User: The target is a DUF6894 family protein from Devosia, possibly just one domain of it: MSVFYFDVVQNGDLEIDHVGIECRNIEHAQAEAQRAAMEMAMELGASELVLKIVVADQNYRQVLWLTIMIASGEIQPLAETRH

The starting binder is a nanobody, numbered sequentially along its chain: QVQLVESGGGSVQAGGSLRLSCAASGNTLRIYLMGWFRQAPGKEREGVAALRTRIGRTYYADSVKGRFTVSLDNAKNTVYLQMNSLKPEDTALYYCAASNPRSWFGILSEEYYNYWGQGTQVTVSA

Structure prediction before any mutation:
Amino acid sequence: MSVFYFDVVQNGDLEIDHVGIECRNIEHAQAEAQRAAMEMAMELGASELVLKIVVADQNYRQVLWLTIMIASGEIQPLAETRH
Amino acid sequence: QVQLVESGGGSVQAGGSLRLSCAASGNTLRIYLMGWFRQAPGKEREGVAALRTRIGRTYYADSVKGRFTVSLDNAKNTVYLQMNSLKPEDTALYYCAASNPRSWFGILSEEYYNYWGQGTQVTVSA
């Protein structure tokens, strides 16, 4: 078990984790980051989102990151009607 | 500015069931995570179950999976903990807790919860 820190960048806004989470290992910390990112995306319900989570170990060394990006755009059709 | 009031605690024989309730009042629109914690005599307080209020996702400690169910009644701002197949090891003071927005990590870790009830006692006899 060791403590990992999960800093979040959401649409350019940084939130530093000052608490940390005990995880069995780095694979557990990665799974936690993945779970959190998916839930954040669902809870926000945003049609556009740039979310980055940076994971640091107990010595505050960054060991992994992940990003979720959601983007959309409307394509203007030509003025023709389909059947 | 959020108040939590637990109820439903009591004494029961092993194998029995209890349903705990936690009524939330005050500025509840900003509550995104609600959880149940317990503290047995001489032990540290531990997370039992939690629910993300807007997406309905639930989380359980391994020791209670399959026996406990957390649920939410949005109309009443009330979270429930249905405890089935109770064991003497489940004897503890049970606390309801709620977090501020952006508590995405440490779902069963008390450090991420800002509001706490007074606790309700659950006693399970052998």

Where does it sit?

Model: All structures and changes in binding here are computed, not measured. The nanobody covers a target helix and neighboring strands. In CDR2, Arg52 and Arg57 form salt bridges with target Glu43 and Glu39, respectively, and Tyr59 hydrogen-bonds to Glu39. In CDR3, Trp104 lies against the helix, while Phe105 occupies a hydrophobic patch of target Phe6, Val8, Ile21, Ala36 and Ile53.

User: Call the best design so far the template. Would a variant with Phe105 to Leu and Gly106 to Arg be preferred over it?

Model: No, the template is predicted to bind better. Gly106 only grazes target Ile21 and Glu32, and the variant cannot be placed reliably. Leucine may fill the hydrophobic patch less well, but the edits are not separated.

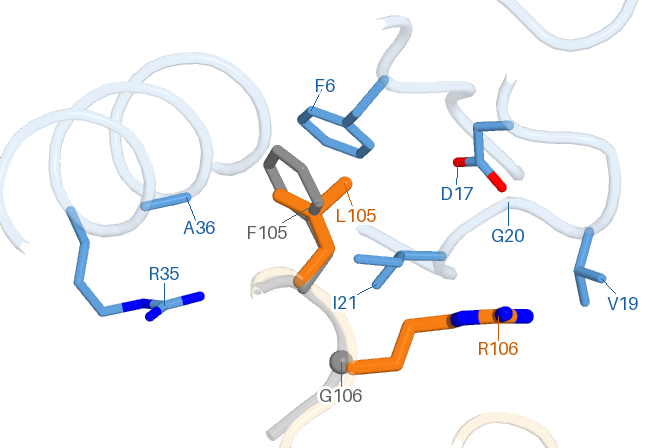
Phe105 to Leu and Gly106 to Arg near target Phe6, Asp17 and Ile21, with old side chains gray, new ones orange and target residues blue. Throughout, dashed lines are the polar contacts of just the one model drawn; the text goes by what most predictions agree on, which may be fewer bonds.

User: Does Ser103 to Pro with Gly106 to Arg improve binding, or is it a liability?

Model: It greatly improves predicted binding, and this becomes the template. Arg106 forms a salt bridge with target Asp17, packs against Val19 and Ile21, and hydrogen-bonds to Gly20's backbone. Binder Tyr112 leaves Asp17 and Val19, while Arg52 and Arg102 gain salt bridges to target Glu39 and Glu43, respectively. Position 103 makes no lasting contact, though proline may stiffen CDR3, so either edit could contribute.

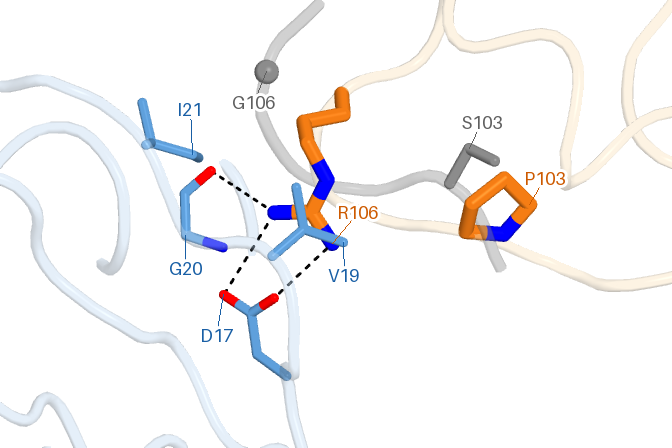
Gly106 to Arg and Ser103 to Pro, with target Asp17, Val19, Gly20 and Ile21.

User: What is the net effect of Arg54 to His with Phe105 to Tyr?

Model: A large predicted loss, with no dependable pose. Arg54 rests on target Glu43 in the template. Tyrosine's hydroxyl may suit the hydrophobic patch poorly, though histidine could share the blame.

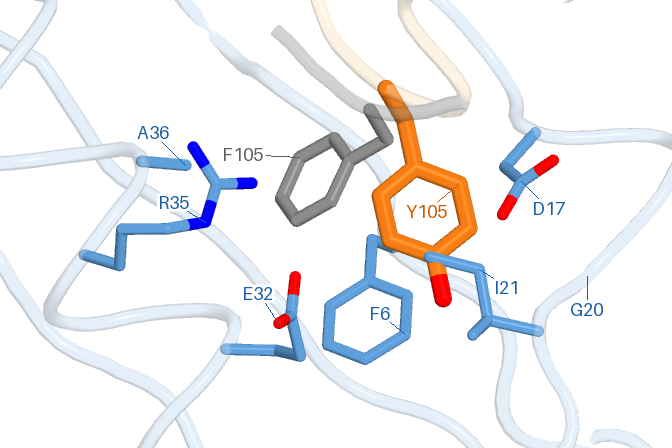
Phe105 to Tyr, laid onto the template's pose, near target Phe6, Ile21 and Ala36.

User: What should I expect from Ile55 to Val with Arg57 to Glu?

Model: Expect much weaker binding, and an uncertain pose. Valine shortens a side chain that packs against target Met42 and Glu43, while glutamate could repel Arg57's former partner, Glu39.

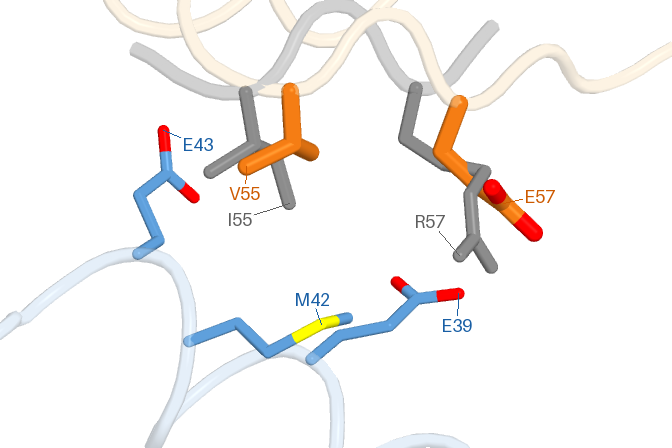
Ile55 to Val and Arg57 to Glu, with target Glu39, Met42 and Glu43.

User: Which way does affinity move with Arg54 to Ile?

Model: It is predicted to stay about level, so the template stands. Isoleucine packs against target Glu43 as arginine does, suggesting that charge is dispensable here. Elsewhere, binder Arg102 trades its Glu43 salt bridge for packing on Met40, and Arg57 nears the like-charged target Arg35.

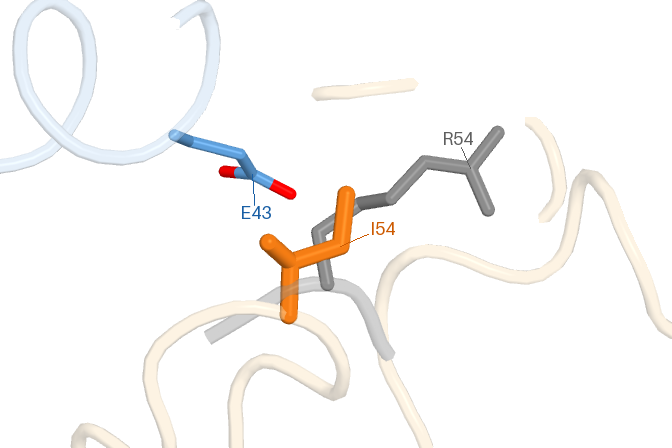
Arg54 to Ile beside target Glu43.

User: Would Arg54 to Thr with Arg102 to Tyr be preferred?

Model: No, the template is predicted to bind far better, and the variant's placement is unclear. Both arginines meet target Glu43, and tyrosine cannot reproduce Arg102's salt bridge. Changing both may leave that acid poorly partnered.

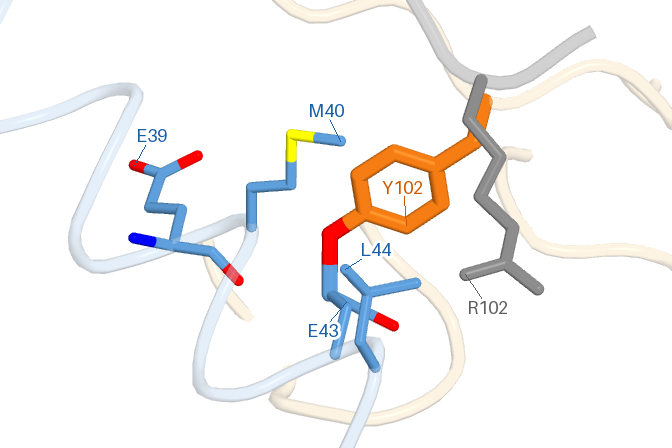
Arg102 to Tyr near target Glu39, Met40, Glu43 and Leu44.

User: Is Trp104 to Phe with Arg106 to Gly an improvement or a liability?

Model: A severe liability in the prediction, leaving no trustworthy pose. Trp104 packs against target Met40 and Glu43 and makes a backbone hydrogen bond with Arg35. Phenylalanine offers less surface, and glycine has nothing to pair with Asp17.

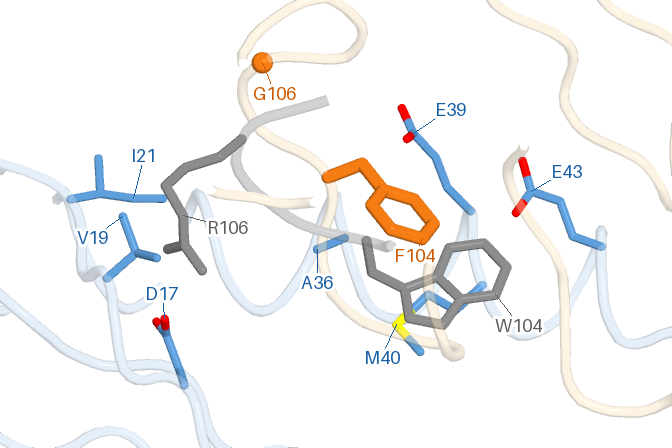
Trp104 to Phe and Arg106 to Gly, with target Asp17, Val19, Met40 and Glu43.

User: What is the net effect of Trp104 to Tyr with Arg106 to Val?

Model: A large computed loss, with the pose unresolved. Valine is hydrophobic like target Val19 and Ile21, but lacks the reach and charge for Asp17. Tyrosine may also cover the helix less well.

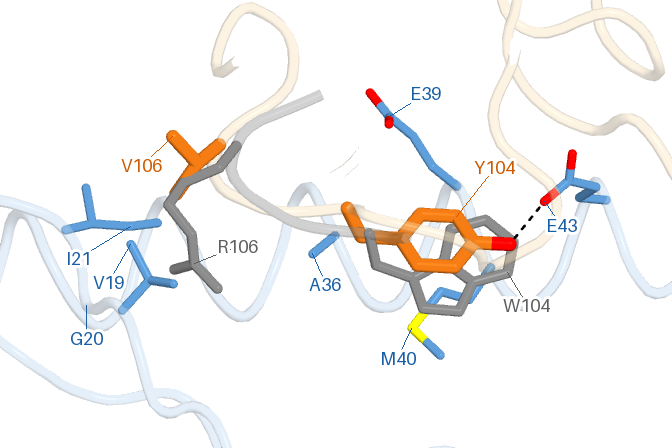
Trp104 to Tyr and Arg106 to Val, with target Val19, Ile21, Met40 and Glu43.

User: What is expected of Ile55 to Asp with Arg106 to Lys?

Model: Binding is expected to fall sharply, and no clear pose emerges. Aspartate puts a negative charge where isoleucine packs on target Met42 and Glu43. Lysine keeps the charge but lacks arginine's flat, hydrogen-bonding head. Either could be responsible.

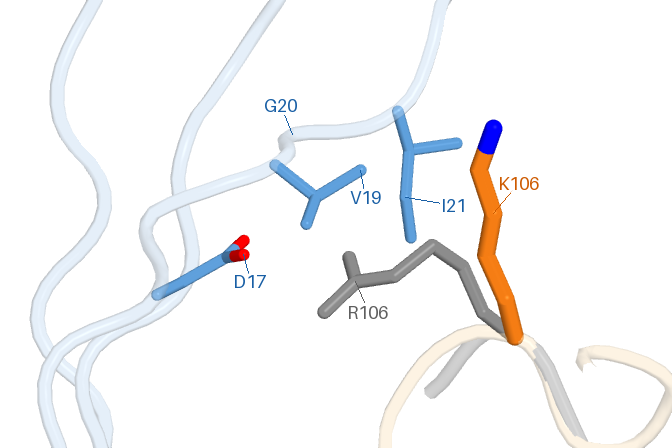
Arg106 to Lys, laid onto the template's pose, near target Asp17, Val19 and Ile21.

User: Where does affinity go with Arg102 to Val and Trp104 to Phe?

Model: Steeply downward, by prediction, with no secure placement. Removing the salt bridge to target Glu43 and shrinking the ring over Met40 plausibly loosens CDR3's hold on the helix.

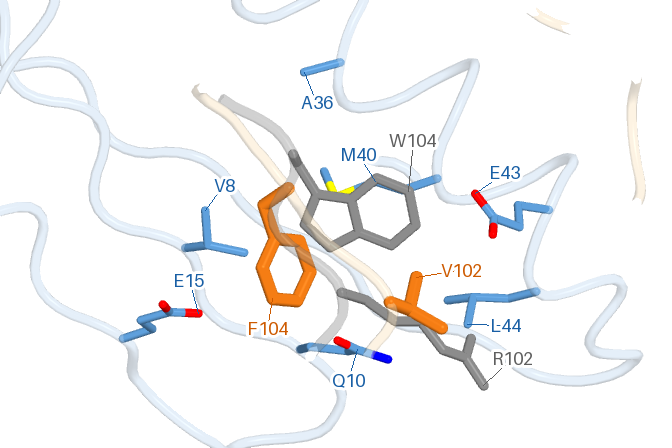
Trp104 to Phe and Arg102 to Val, with target Ala36, Met40, Glu43 and Leu44.

User: Would the Arg57 to Val variant be preferred?

Model: Yes, it is predicted to bind better and becomes the template. Valine only brushes target Glu39, giving up arginine's salt bridge. Binder Trp104 shifts from target Glu43 to Ala36, and Arg52 loses its bridge to Glu43. These contacts do not explain the gain, but the Arg57 bridge appears dispensable.

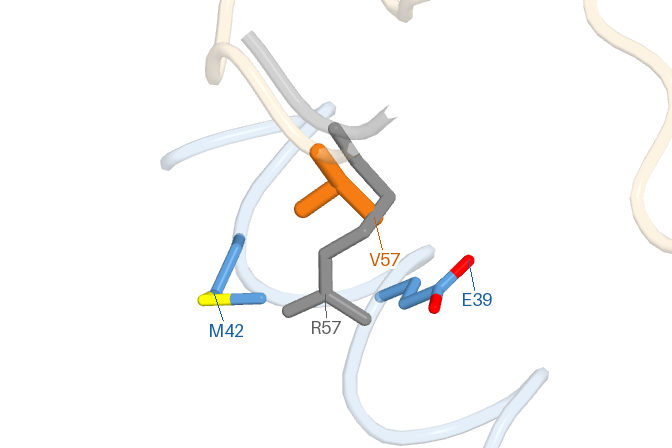
Arg57 to Val beside target Glu39 and Met42.

User: Does Arg102 to Gly with Phe105 to Trp help or hurt?

Model: It hurts predicted binding badly. Glycine loses Arg102's packing on target Glu43. Trp105 stays in the hydrophobic patch, reaching Val8 and Met40 but leaving Glu32 and Ala33. The larger ring may fit less well, or glycine may make the loop too flexible.

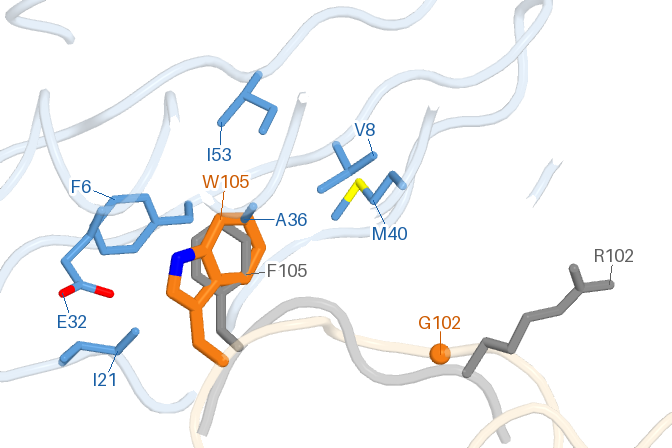
Phe105 to Trp and Arg102 to Gly, with target Phe6, Val8, Ile21 and Met40.

User: What is the net effect of Arg54 to Ile with Tyr112 to Arg?

Model: A predicted gain, and both edits are carried forward. Ile54 keeps the packing on target Glu43 but loses a hydrogen bond to its backbone. Binder Arg52 regains its Glu43 bridge, and Ile55 packs on Glu39. Position 112 has no stable contact before or after, though arginine might favor this acidic surface from a distance. Ile54 alone is neutral on an earlier template, which does not settle the credit here.

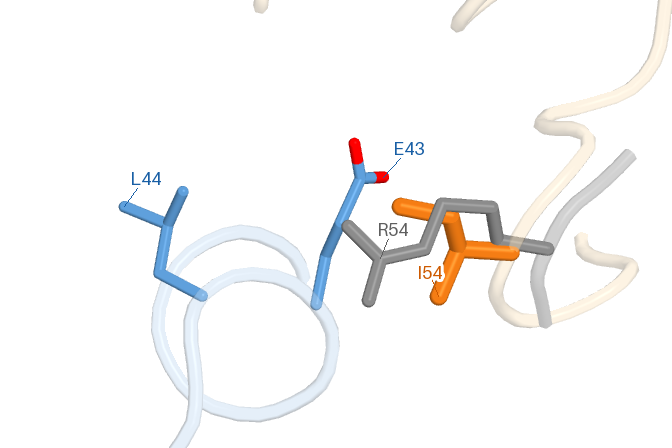
Arg54 to Ile beside target Glu43 and Leu44.

User: What should I expect from Ile55 to Thr with Asn100 to Thr?

Model: Much weaker predicted binding, without a reliable pose. Threonine is smaller and more polar than Ile55, which nestles against target Glu39, Met42 and Glu43. Asn100 makes no lasting contact but might help shape CDR3.

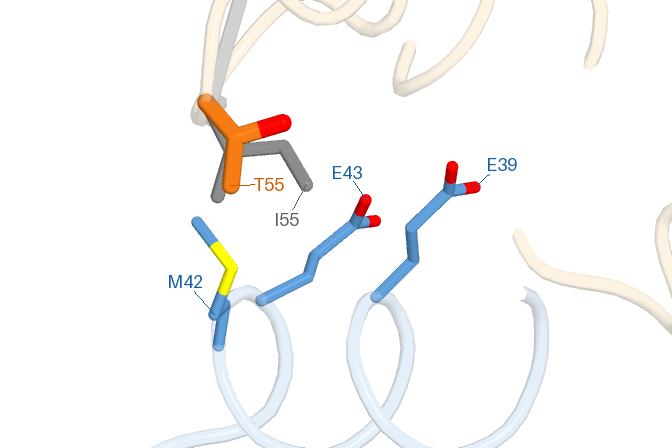
Ile55 to Thr, laid onto the template's pose, near target Glu39, Met42 and Glu43.

User: Which way does affinity move with Phe105 to Met?

Model: Far downward in the prediction, and the pose becomes uncertain. This lone edit shows that the position matters. Methionine is hydrophobic too, so the patch around target Phe6, Ile21 and Ala36 probably needs the phenyl ring's flat, rigid shape.

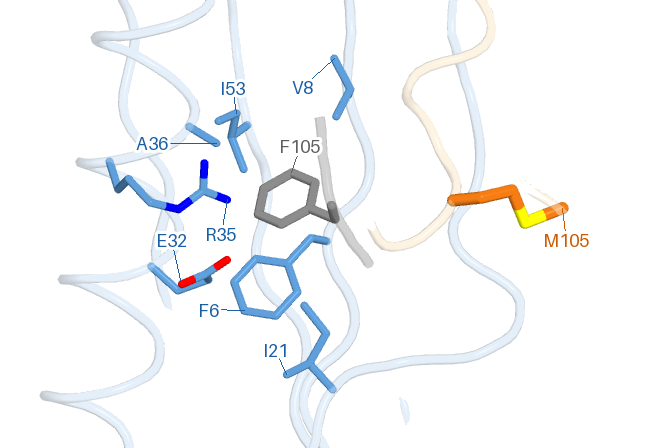
Phe105 to Met, laid onto the template's pose, among target Phe6, Val8, Ile21 and Ile53.

User: Would Val57 to Arg with Phe105 to Val be preferred?

Model: No, the template is predicted to bind far better, and the variant has no convincing placement. Restoring arginine near target Glu39 undoes a favorable edit, and valine is probably too small to span the hydrophobic patch.

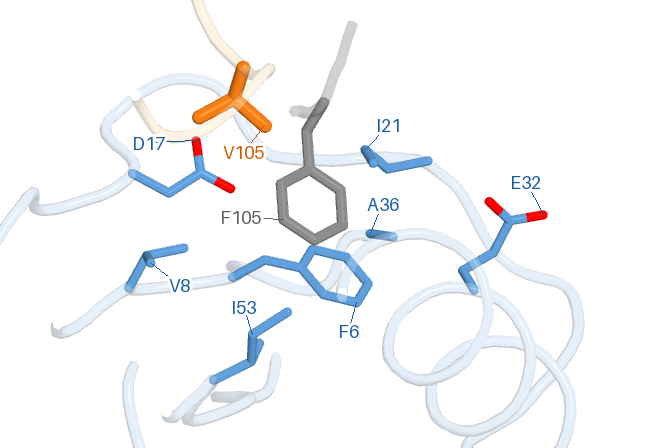
Phe105 to Val among target Phe6, Val8, Ile21 and Ala36.

User: Is Phe105 to Arg with Arg106 to Glu an improvement or a liability?

Model: A major predicted liability, with the pose in doubt. Arginine would bring charge into the hydrophobic patch, while glutamate would face target Asp17 with a like charge.

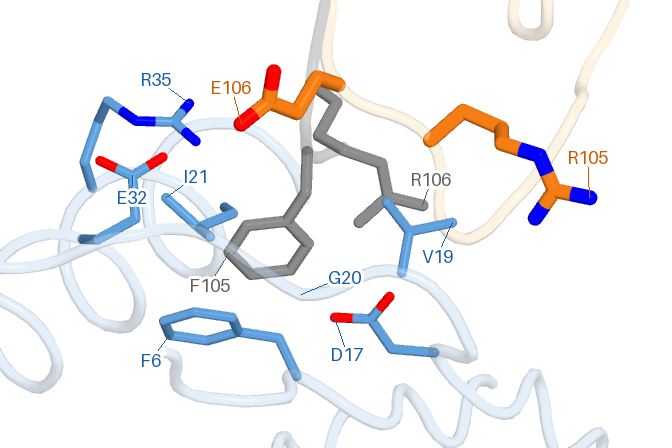
Phe105 to Arg and Arg106 to Glu, laid onto the template's pose, near target Phe6, Asp17 and Ile21.

User: Which design is best overall?

Model: The one carrying Ile54, Val57, Pro103, Arg106 and Arg112: QVQLVESGGGSVQAGGSLRLSCAASGNTLRIYLMGWFRQAPGKEREGVAALRTIIGVTYYADSVKGRFTVSLDNAKNTVYLQMNSLKPEDTALYYCAASNPRPWFRILSEERYNYWGQGTQVTVSA

It is predicted to bind far better than the start, with moderate confidence in its interface.

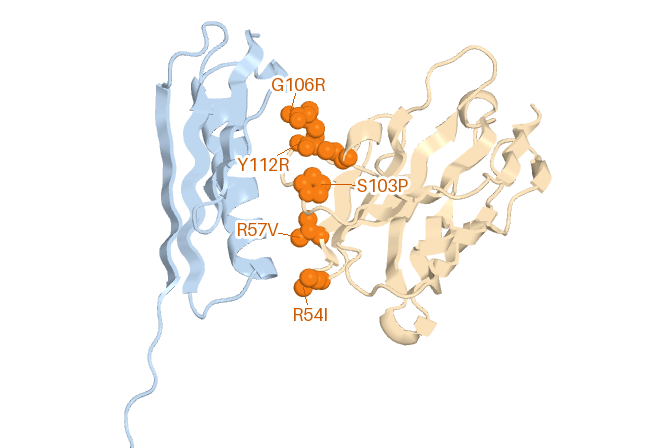
The final complex, with the target pale blue, the binder pale orange and side chains that differ from the start as orange spheres.

User: What does this target want from a binder?

Model: The predictions favor phenylalanine at binder position 105, filling the patch around target Phe6, Val8, Ile21, Ala36 and Ile53. Beside it, they favor Trp104 across the helix at Met40, and Arg106 pairing with Asp17 while lying over Val19 and Ile21. On the helix's acidic face, Arg52 and Arg102 pair with target Glu43, Tyr59 hydrogen-bonds to Glu39, and Ile55 packs against Met42. Position 54 accepts isoleucine or arginine, and 57 does better with valine than arginine.

The predictions argue against replacing Phe105, shrinking Ile55 or Trp104, removing Arg102 or Arg106, and placing acids near target Asp17, Glu39 or Glu43. Only the Phe105 warning rests on a lone edit; the others are inferred from pairs.